# Side-chain replacements in a minibinder for a viral lipid-recognition protein

The target is an MD-2-related lipid-recognition domain-containing protein from a viral metagenome, and the sequence used here may be one domain of it. The binding site is a largely hydrophobic surface formed by several strands, neighbouring loops and an N-terminal helix. The binder is a three-helix protein of 76 residues.

Target sequence: MFIITLFISFLCSTYSHTATTNGQPSIMTVQICNQSSIFQNVSYEFIPYNTTYESKQLLSTTYHVPYVINGGSVTLDCNFNGVPVVSQTTPLCEYLSCPVVPGTHSTKRDAETPPVIGTLACTMKLNDNYNNNLMCSYITLSQPLRL

Starting binder: NNPPSKEGKDRMLDRMADEFEEKIRELAEEALEEIDELGEGEEAEELREQVLENAEQLIANPPPIFDLIMSLIDSD

A model of the two together, with the target as the first chain:
Amino acid sequence: MFIITLFISFLCSTYSHTATTNGQPSIMTVQICNQSSIFQNVSYEFIPYNTTYESKQLLSTTYHVPYVINGGSVTLDCNFNGVPVVSQTTPLCEYLSCPVVPGTHSTKRDAETPPVIGTLACTMKLNDNYNNNLMCSYITLSQPLRL
Amino acid sequence: NNPPSKEGKDRMLDRMADEFEEKIRELAEEALEEIDELGEGEEAEELREQVLENAEQLIANPPPIFDLIMSLIDSD
Repeated sequence: MFIITLFISFLCSTYSHTATTNGQPSIMTVQICNQSSIFQNVSYEFIPYNTTYESKQLLSTTYHVPYVINGGSVTLDCNFNGVPVVSQTTPLCEYLSCPVVPGTHSTKRDAETPPVIGTLACTMKLNDNYNNNLMCSYITLSQPLRL
Repeated sequence: NNPPSKEGKDRMLDRMADEFEEKIRELAEEALEEIDELGEGEEAEELREQVLENAEQLIANPPPIFDLIMSLIDSD
């Protein structure tokens, strides 16, 4: 009842005018979940567009690869309001160009935060072929409720 | 094997979308069952329509976090 009622009431604004009527964006957080990961100096930064509404922002990611990585895996596990909705593992080289070259890497992408009520939480892990953890990121997207 | 870039990422995104869709449809079915327990009437019918429309919107517009996760380590 409670989660299902939340599901009904809190969807994207195409039917309801609530979440698009003001600048109440979804809140996204990104955290490092393994302090012993091989990639170093992992940094995440949200950069709003100049004069742009808050639902338009860039996510800037920087990380340092200390030596060549020839392969591995990417695992992704996501929950929506505590319910598992995604669980998958993919070869690392289907996701990144391999070999992954040493050095500092950075990316910038549009980070749209549509109005979603509740919490989407994902754990992303990159591992090498020897099961060493290259990177662990815990990502959440939640909509502040009210008013 | 060629180093993939967008195609490997697109396949991962497609799998995420498929799993998300499957789960959203399961949640919608559970919601419809709870609405059936509220009884019959105009109010229950409106809730059923809302559940179905909202489920289709979530499926058509998955949370953008999947795209952002793919972007965390992808260099452009």

All structures and binding outcomes here are computer predictions, not measurements. Each candidate is built on the parent sequence, the best design up to that point, and compared with it. Replacements are always in the binder.

## L to Y at position 68

The variant is a drop, predicted to bind the target worse. Binder L68, in the third helix, rests against target M28 and A111. With tyrosine there, no reliable binding pose emerges. A rigid ring with a polar tip may fit this nonpolar spot less well than leucine.

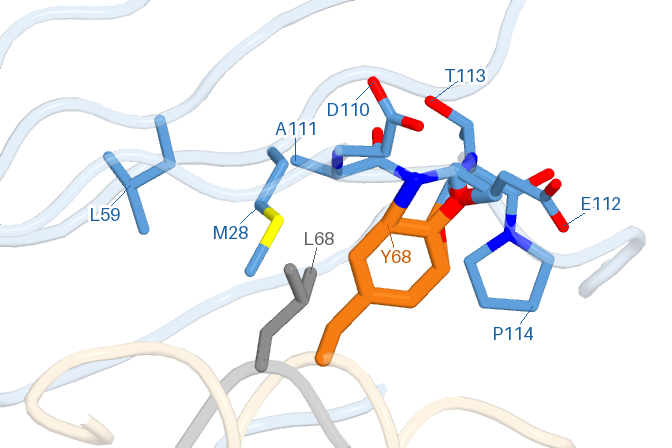
L to Y at position 68 near target M28, A111 and T113, with the old side chain gray, the new one orange and target residues blue. Each close-up shows one of several predicted models, with close polar atoms joined by dashes; only those that persist from model to model count as bonds in the text.

## M to Y at position 16, F to I at position 20

This candidate's engagement with the target likely fades. In the binder's first helix, M16 contacts target L76 and V86, while F20 lies against target V85. The variant has no dependable pose. Adding a ring at one position could crowd the interface, and removing one at the other could leave a gap, but the effects cannot be separated.

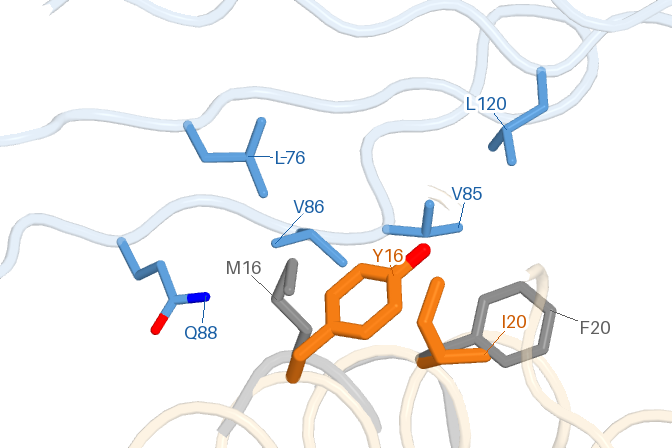
The replacements at positions 16 and 20, overlaid on the parent's pose near target L76, V85 and V86.

## F to W at position 20, E to D at position 53, A to L at position 55

This form of the binder is predicted to grip the target about as tightly, so the parent sequence stays. Binder W20 keeps the contact with target V85 and also reaches target F80. Neither D53 nor L55, in the binder's second helix, touches the target consistently. A larger aromatic ring seems tolerated at position 20, with no net benefit in this combination.

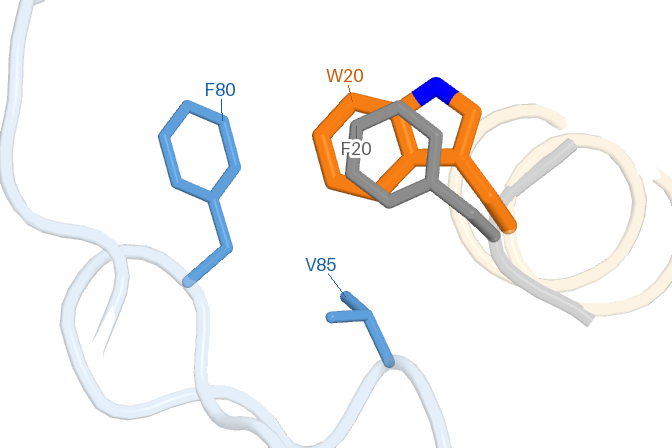
F to W at position 20, beside target F80 and V85.

## M to I at position 16

The variant is a keeper, predicted to bind better, and becomes the parent sequence. Binder I16 retains methionine's contacts with target L76 and V86 and adds target Q88. Isoleucine is just as nonpolar but branched and less flexible, so it may fill this space at a smaller cost in lost motion.

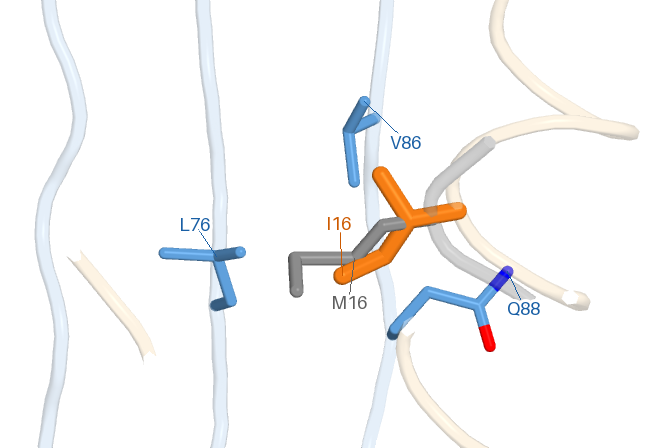
M to I at position 16, with target L76, V86 and Q88.

## N to S at position 54, S to D at position 75

Engagement with the target likely intensifies, and both replacements carry forward. Binder N54 hydrogen-bonds to the backbone of target L11. The shorter S54 bonds to the backbone of target F7 instead and nestles against both residues. Binder D75, in the tail, only grazes target S97 and H105. Serine may let the second helix sit closer, although neither replacement is tested alone.

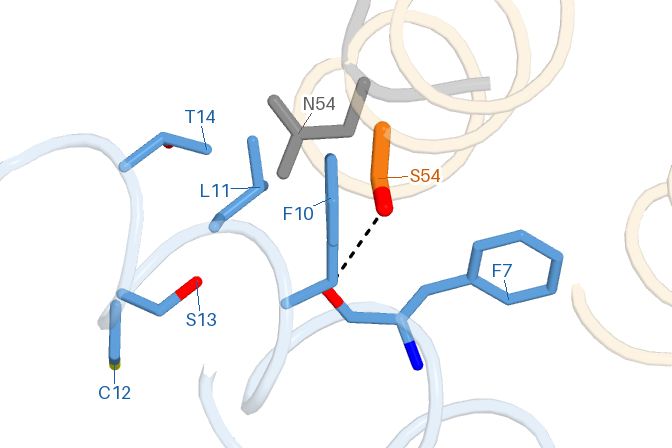
N to S at position 54, near target F7 and L11.

## P to T at position 4, E to L at position 34, M to Y at position 70

This form is expected to grip less tightly and is set aside. Binder E34, in the first helix, hydrogen-bonds to the backbone of target M1 and contacts target M1 and I4. Leucine has no side-chain group for that bond and keeps only I4. Binder T4 loses proline's faint contact with target S97, while Y70, like methionine, only brushes target Y95. The missing hydrogen bond is one plausible cause.

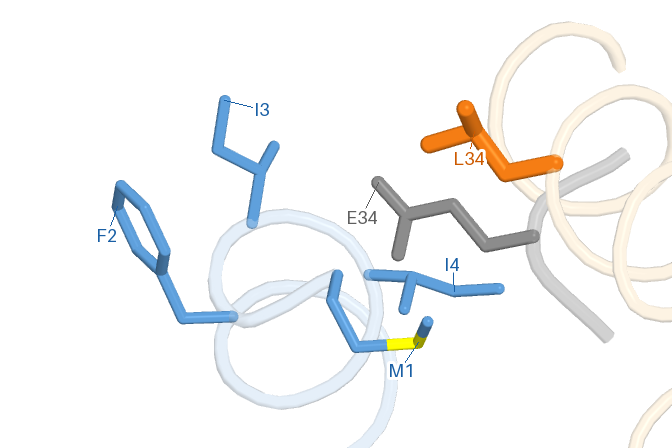
E to L at position 34, beside target M1, F2, I3 and I4.

## S to D at position 54, D to S at position 74

The variant is a drop, with weaker predicted binding. Binder D54 gives up serine's contacts with target F7 and L11, including the backbone hydrogen bond, and meets target Y15 instead. A charge is probably unwelcome among these nonpolar side chains. In the tail, binder S74 loses aspartate's salt bridge to target R109, so either replacement could contribute.

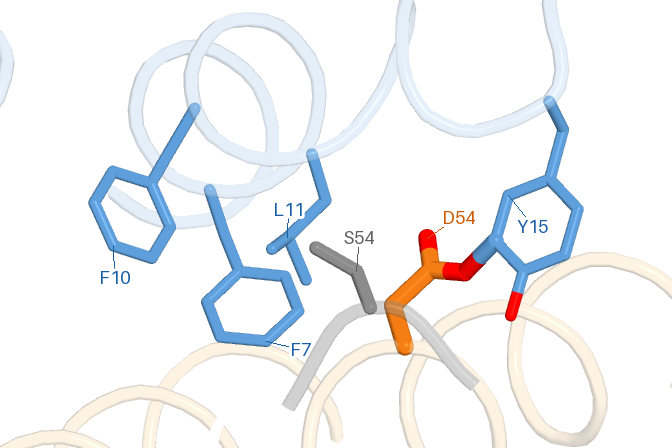
S to D at position 54, with target F7, L11 and Y15.

## L to W at position 27, M to V at position 70, D to T at position 74

Engagement likely fades, leaving the parent sequence in place. Binder L27, in the first helix, spans target I3, F7 and V83, whereas W27 reaches only V83, perhaps because its ring cannot fit between them. Binder V70 gains a backbone hydrogen bond to target Y95, and binder T74 trades the salt bridge to target R109 for contact with Y95.

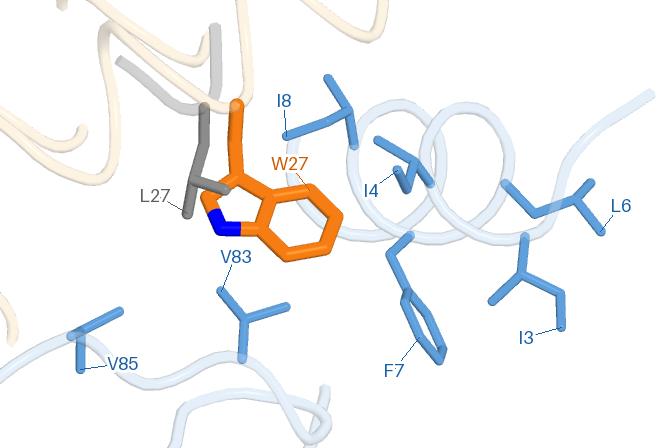
L to W at position 27, near target I3, F7 and V83.

## K to V at position 9, A to H at position 31, I to Y at position 35

This form is predicted to grip far less tightly, has no reliable pose and is discarded. All three positions are in the binder's first helix. K9 hydrogen-bonds to the backbone of target E94 and Y95, A31 fits against target I3, I4 and F7, and I35 touches target I4. Valine removes a long hydrogen-bond donor, while the two new rings may crowd the target's N-terminal helix.

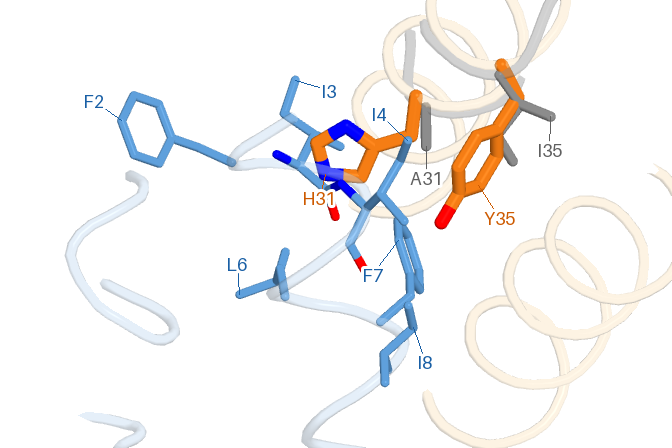
The replacements at positions 31 and 35, overlaid on the parent's pose near target I3, I4 and F7.

## P to V at position 63, I to G at position 73, D to S at position 74

The variant is a keeper, modelled as the stronger binder, and all three replacements enter the parent sequence. Binder V63 loses proline's contact with target L120. Binder G73 gives up isoleucine's broad hydrophobic packing but hydrogen-bonds through its backbone to target Y63 and Y95. Binder S74 exchanges the salt bridge to target R109 for packing and a backbone bond with Y95.

Glycine's flexibility may let the tail settle into these bonds. Serine at position 74 also appears in an earlier, weaker candidate, so its value may depend on the accompanying replacements.

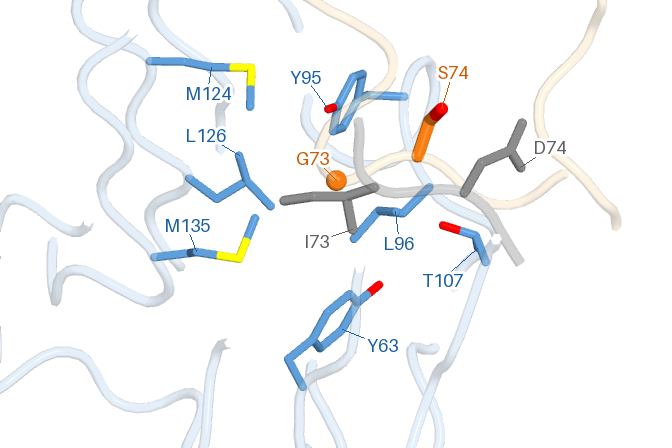
I to G at position 73 and D to S at position 74, with target Y63, Y95 and T107.

## L to A at position 68, M to F at position 70

Engagement likely fades, and neither replacement is kept. Binder L68 sits against target M28, A111 and T113, but alanine only skims M28 and T113. Binder F70 preserves methionine's packing with target L76, Y95 and M124, without the backbone hydrogen bond to Y95. Together with the tyrosine result, this suggests that position 68 suits a medium-sized side chain, though F70 may share the blame.

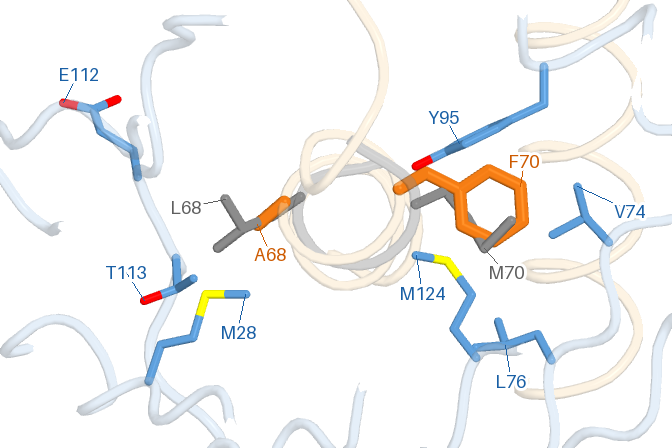
L to A at position 68 and M to F at position 70, near target M28, Y95, T113 and M124.

## Q to M at position 57, F to Y at position 66

This form is expected to grip far less tightly and is not retained. The pose shifts, and binder position 57, in the second helix, moves from target I117 to F10. Binder F66, in the third helix, lies among target L76, V86 and L120, whereas Y66 leaves them and only grazes target R109. Burying a hydroxyl in that oily pocket is probably costly.

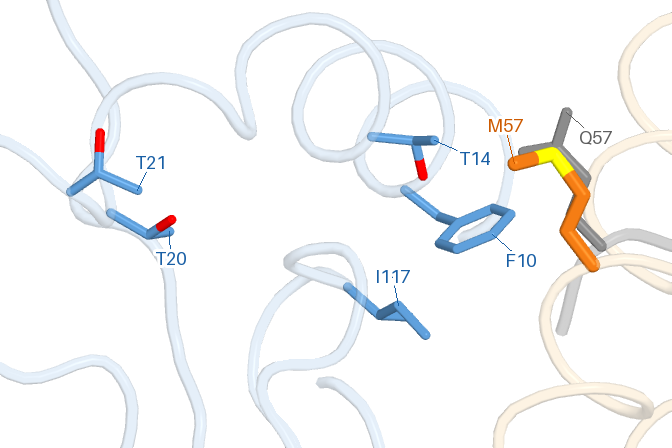
Q to M at position 57, with target F10 and I117.

## G to V at position 8, G to F at position 39

The variant is a keeper, predicted to bind better, and becomes the parent sequence. Binder V8, in the first helix, turns glycine's marginal contact with target E94 into steady packing. Binder F39, in a loop that previously made no steady contact, just reaches target I4. The added nonpolar surface may help, but these modest contacts do not show which replacement matters.

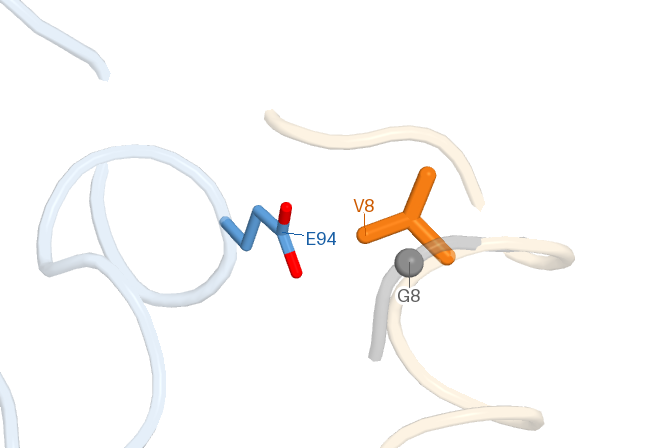
G to V at position 8, beside target E94.

## N to D at position 1, F to Y at position 66

Engagement likely fades sharply, with no dependable pose, and the parent sequence stands. Binder N1 touches target S97 and hydrogen-bonds to the backbone of target P99, and aspartate lacks its side-chain donor. Binder Y66 again brings a hydroxyl to the position facing target L76, V86 and L120. Two large losses sharing this tyrosine make it a suspect, although neither isolates it.

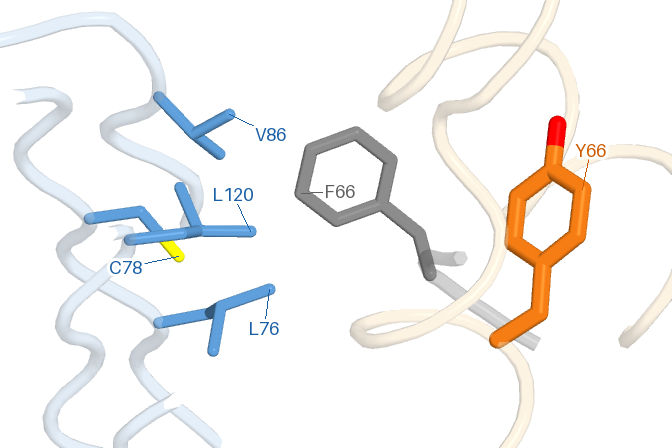
F to Y at position 66, with target L76, C78, V86 and L120.

## I to D at position 16

This form is predicted to grip far less tightly and is dropped. Binder I16 fits against target L76, V86 and Q88, while the aspartate variant has no reliable pose. Stripping water from a carboxylate to place it beside leucine and valine is probably too expensive.

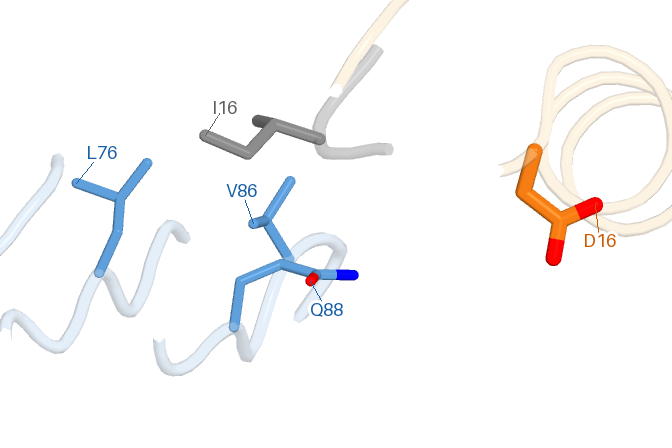
I to D at position 16, overlaid on the parent's pose near target L76, V86 and Q88.

## I to D at position 24, D to M at position 67

The variant is a drop, predicted to bind far worse and lacking a dependable pose. Binder I24, in the first helix, contacts target F7 and F80, and binder D67, in the third, forms a salt bridge with target R109. The pair puts a charge against aromatic rings and removes one from beside an arginine. Either mismatch could explain the loss.

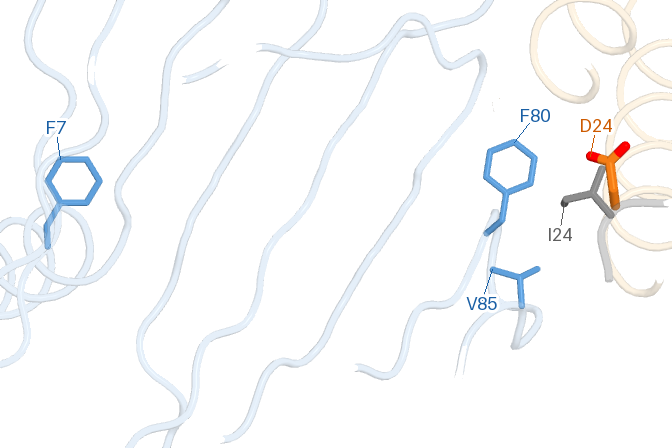
I to D at position 24, near target F7, F80 and V85.

## F to V at position 20

Engagement likely fades sharply, and the replacement is rejected. Binder F20 covers target V85 and V86, but with valine no reliable pose emerges. Valine is probably too short, and it also favors helices less. This fits the earlier candidates, in which tryptophan is tolerated and isoleucine accompanies a loss.

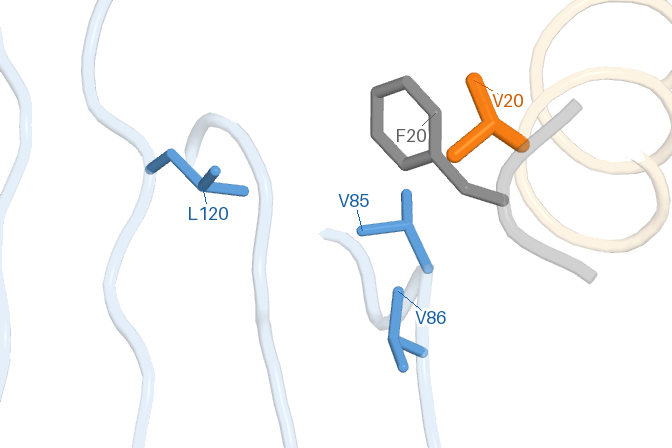
F to V at position 20, overlaid on the parent's pose near target V85, V86 and L120.

## The resulting design

The best design is the candidate that introduces V8 and F39, which also inherits I16, S54, V63, G73, S74 and D75. It is predicted to bind far better than the starting binder, with a confidently modelled interface.

Final binder: NNPPSKEVKDRMLDRIADEFEEKIRELAEEALEEIDELFEGEEAEELREQVLESAEQLIANPVPIFDLIMSLGSDD

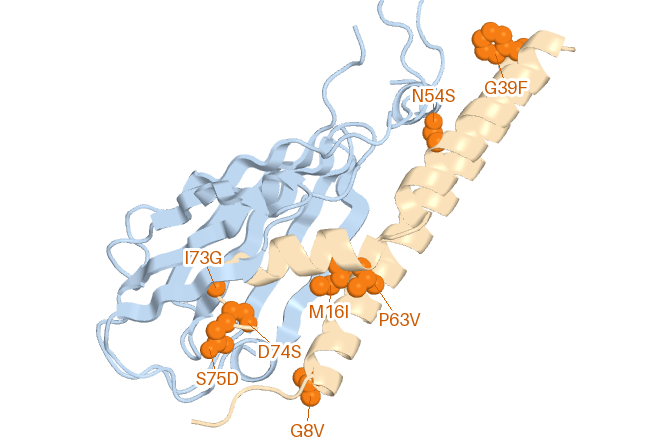
The final complex, with the target pale blue, the binder pale orange and side chains that differ from the start as orange spheres.

## What the target wants from a binder

The predictions favor closely fitted hydrophobic side chains over the target's strands. Single replacements give the clearest evidence: isoleucine at binder position 16 against target L76 and V86, a large aromatic at 20 over target V85, and leucine over tyrosine at 68 beside target M28. Binder F66, I69, M70 and L72 extend this nonpolar surface.

Along the target's N-terminal helix, combined replacements point to nonpolar I24, L27 and I35 and a small A31 in the binder, with S54 and E34 bonding to the target's backbone. The favored design also pairs binder D67 with target R109, rests binder V8 on target E94, and uses a flexible G73 and S74 tail to reach target Y63 and Y95.

The predictions argue against a charge at binder position 16 and a small side chain at 20. Less directly, they disfavor charges at 24 and 54, a hydroxyl at 66, alanine at 68, and bulky rings at 27, 31 and 35.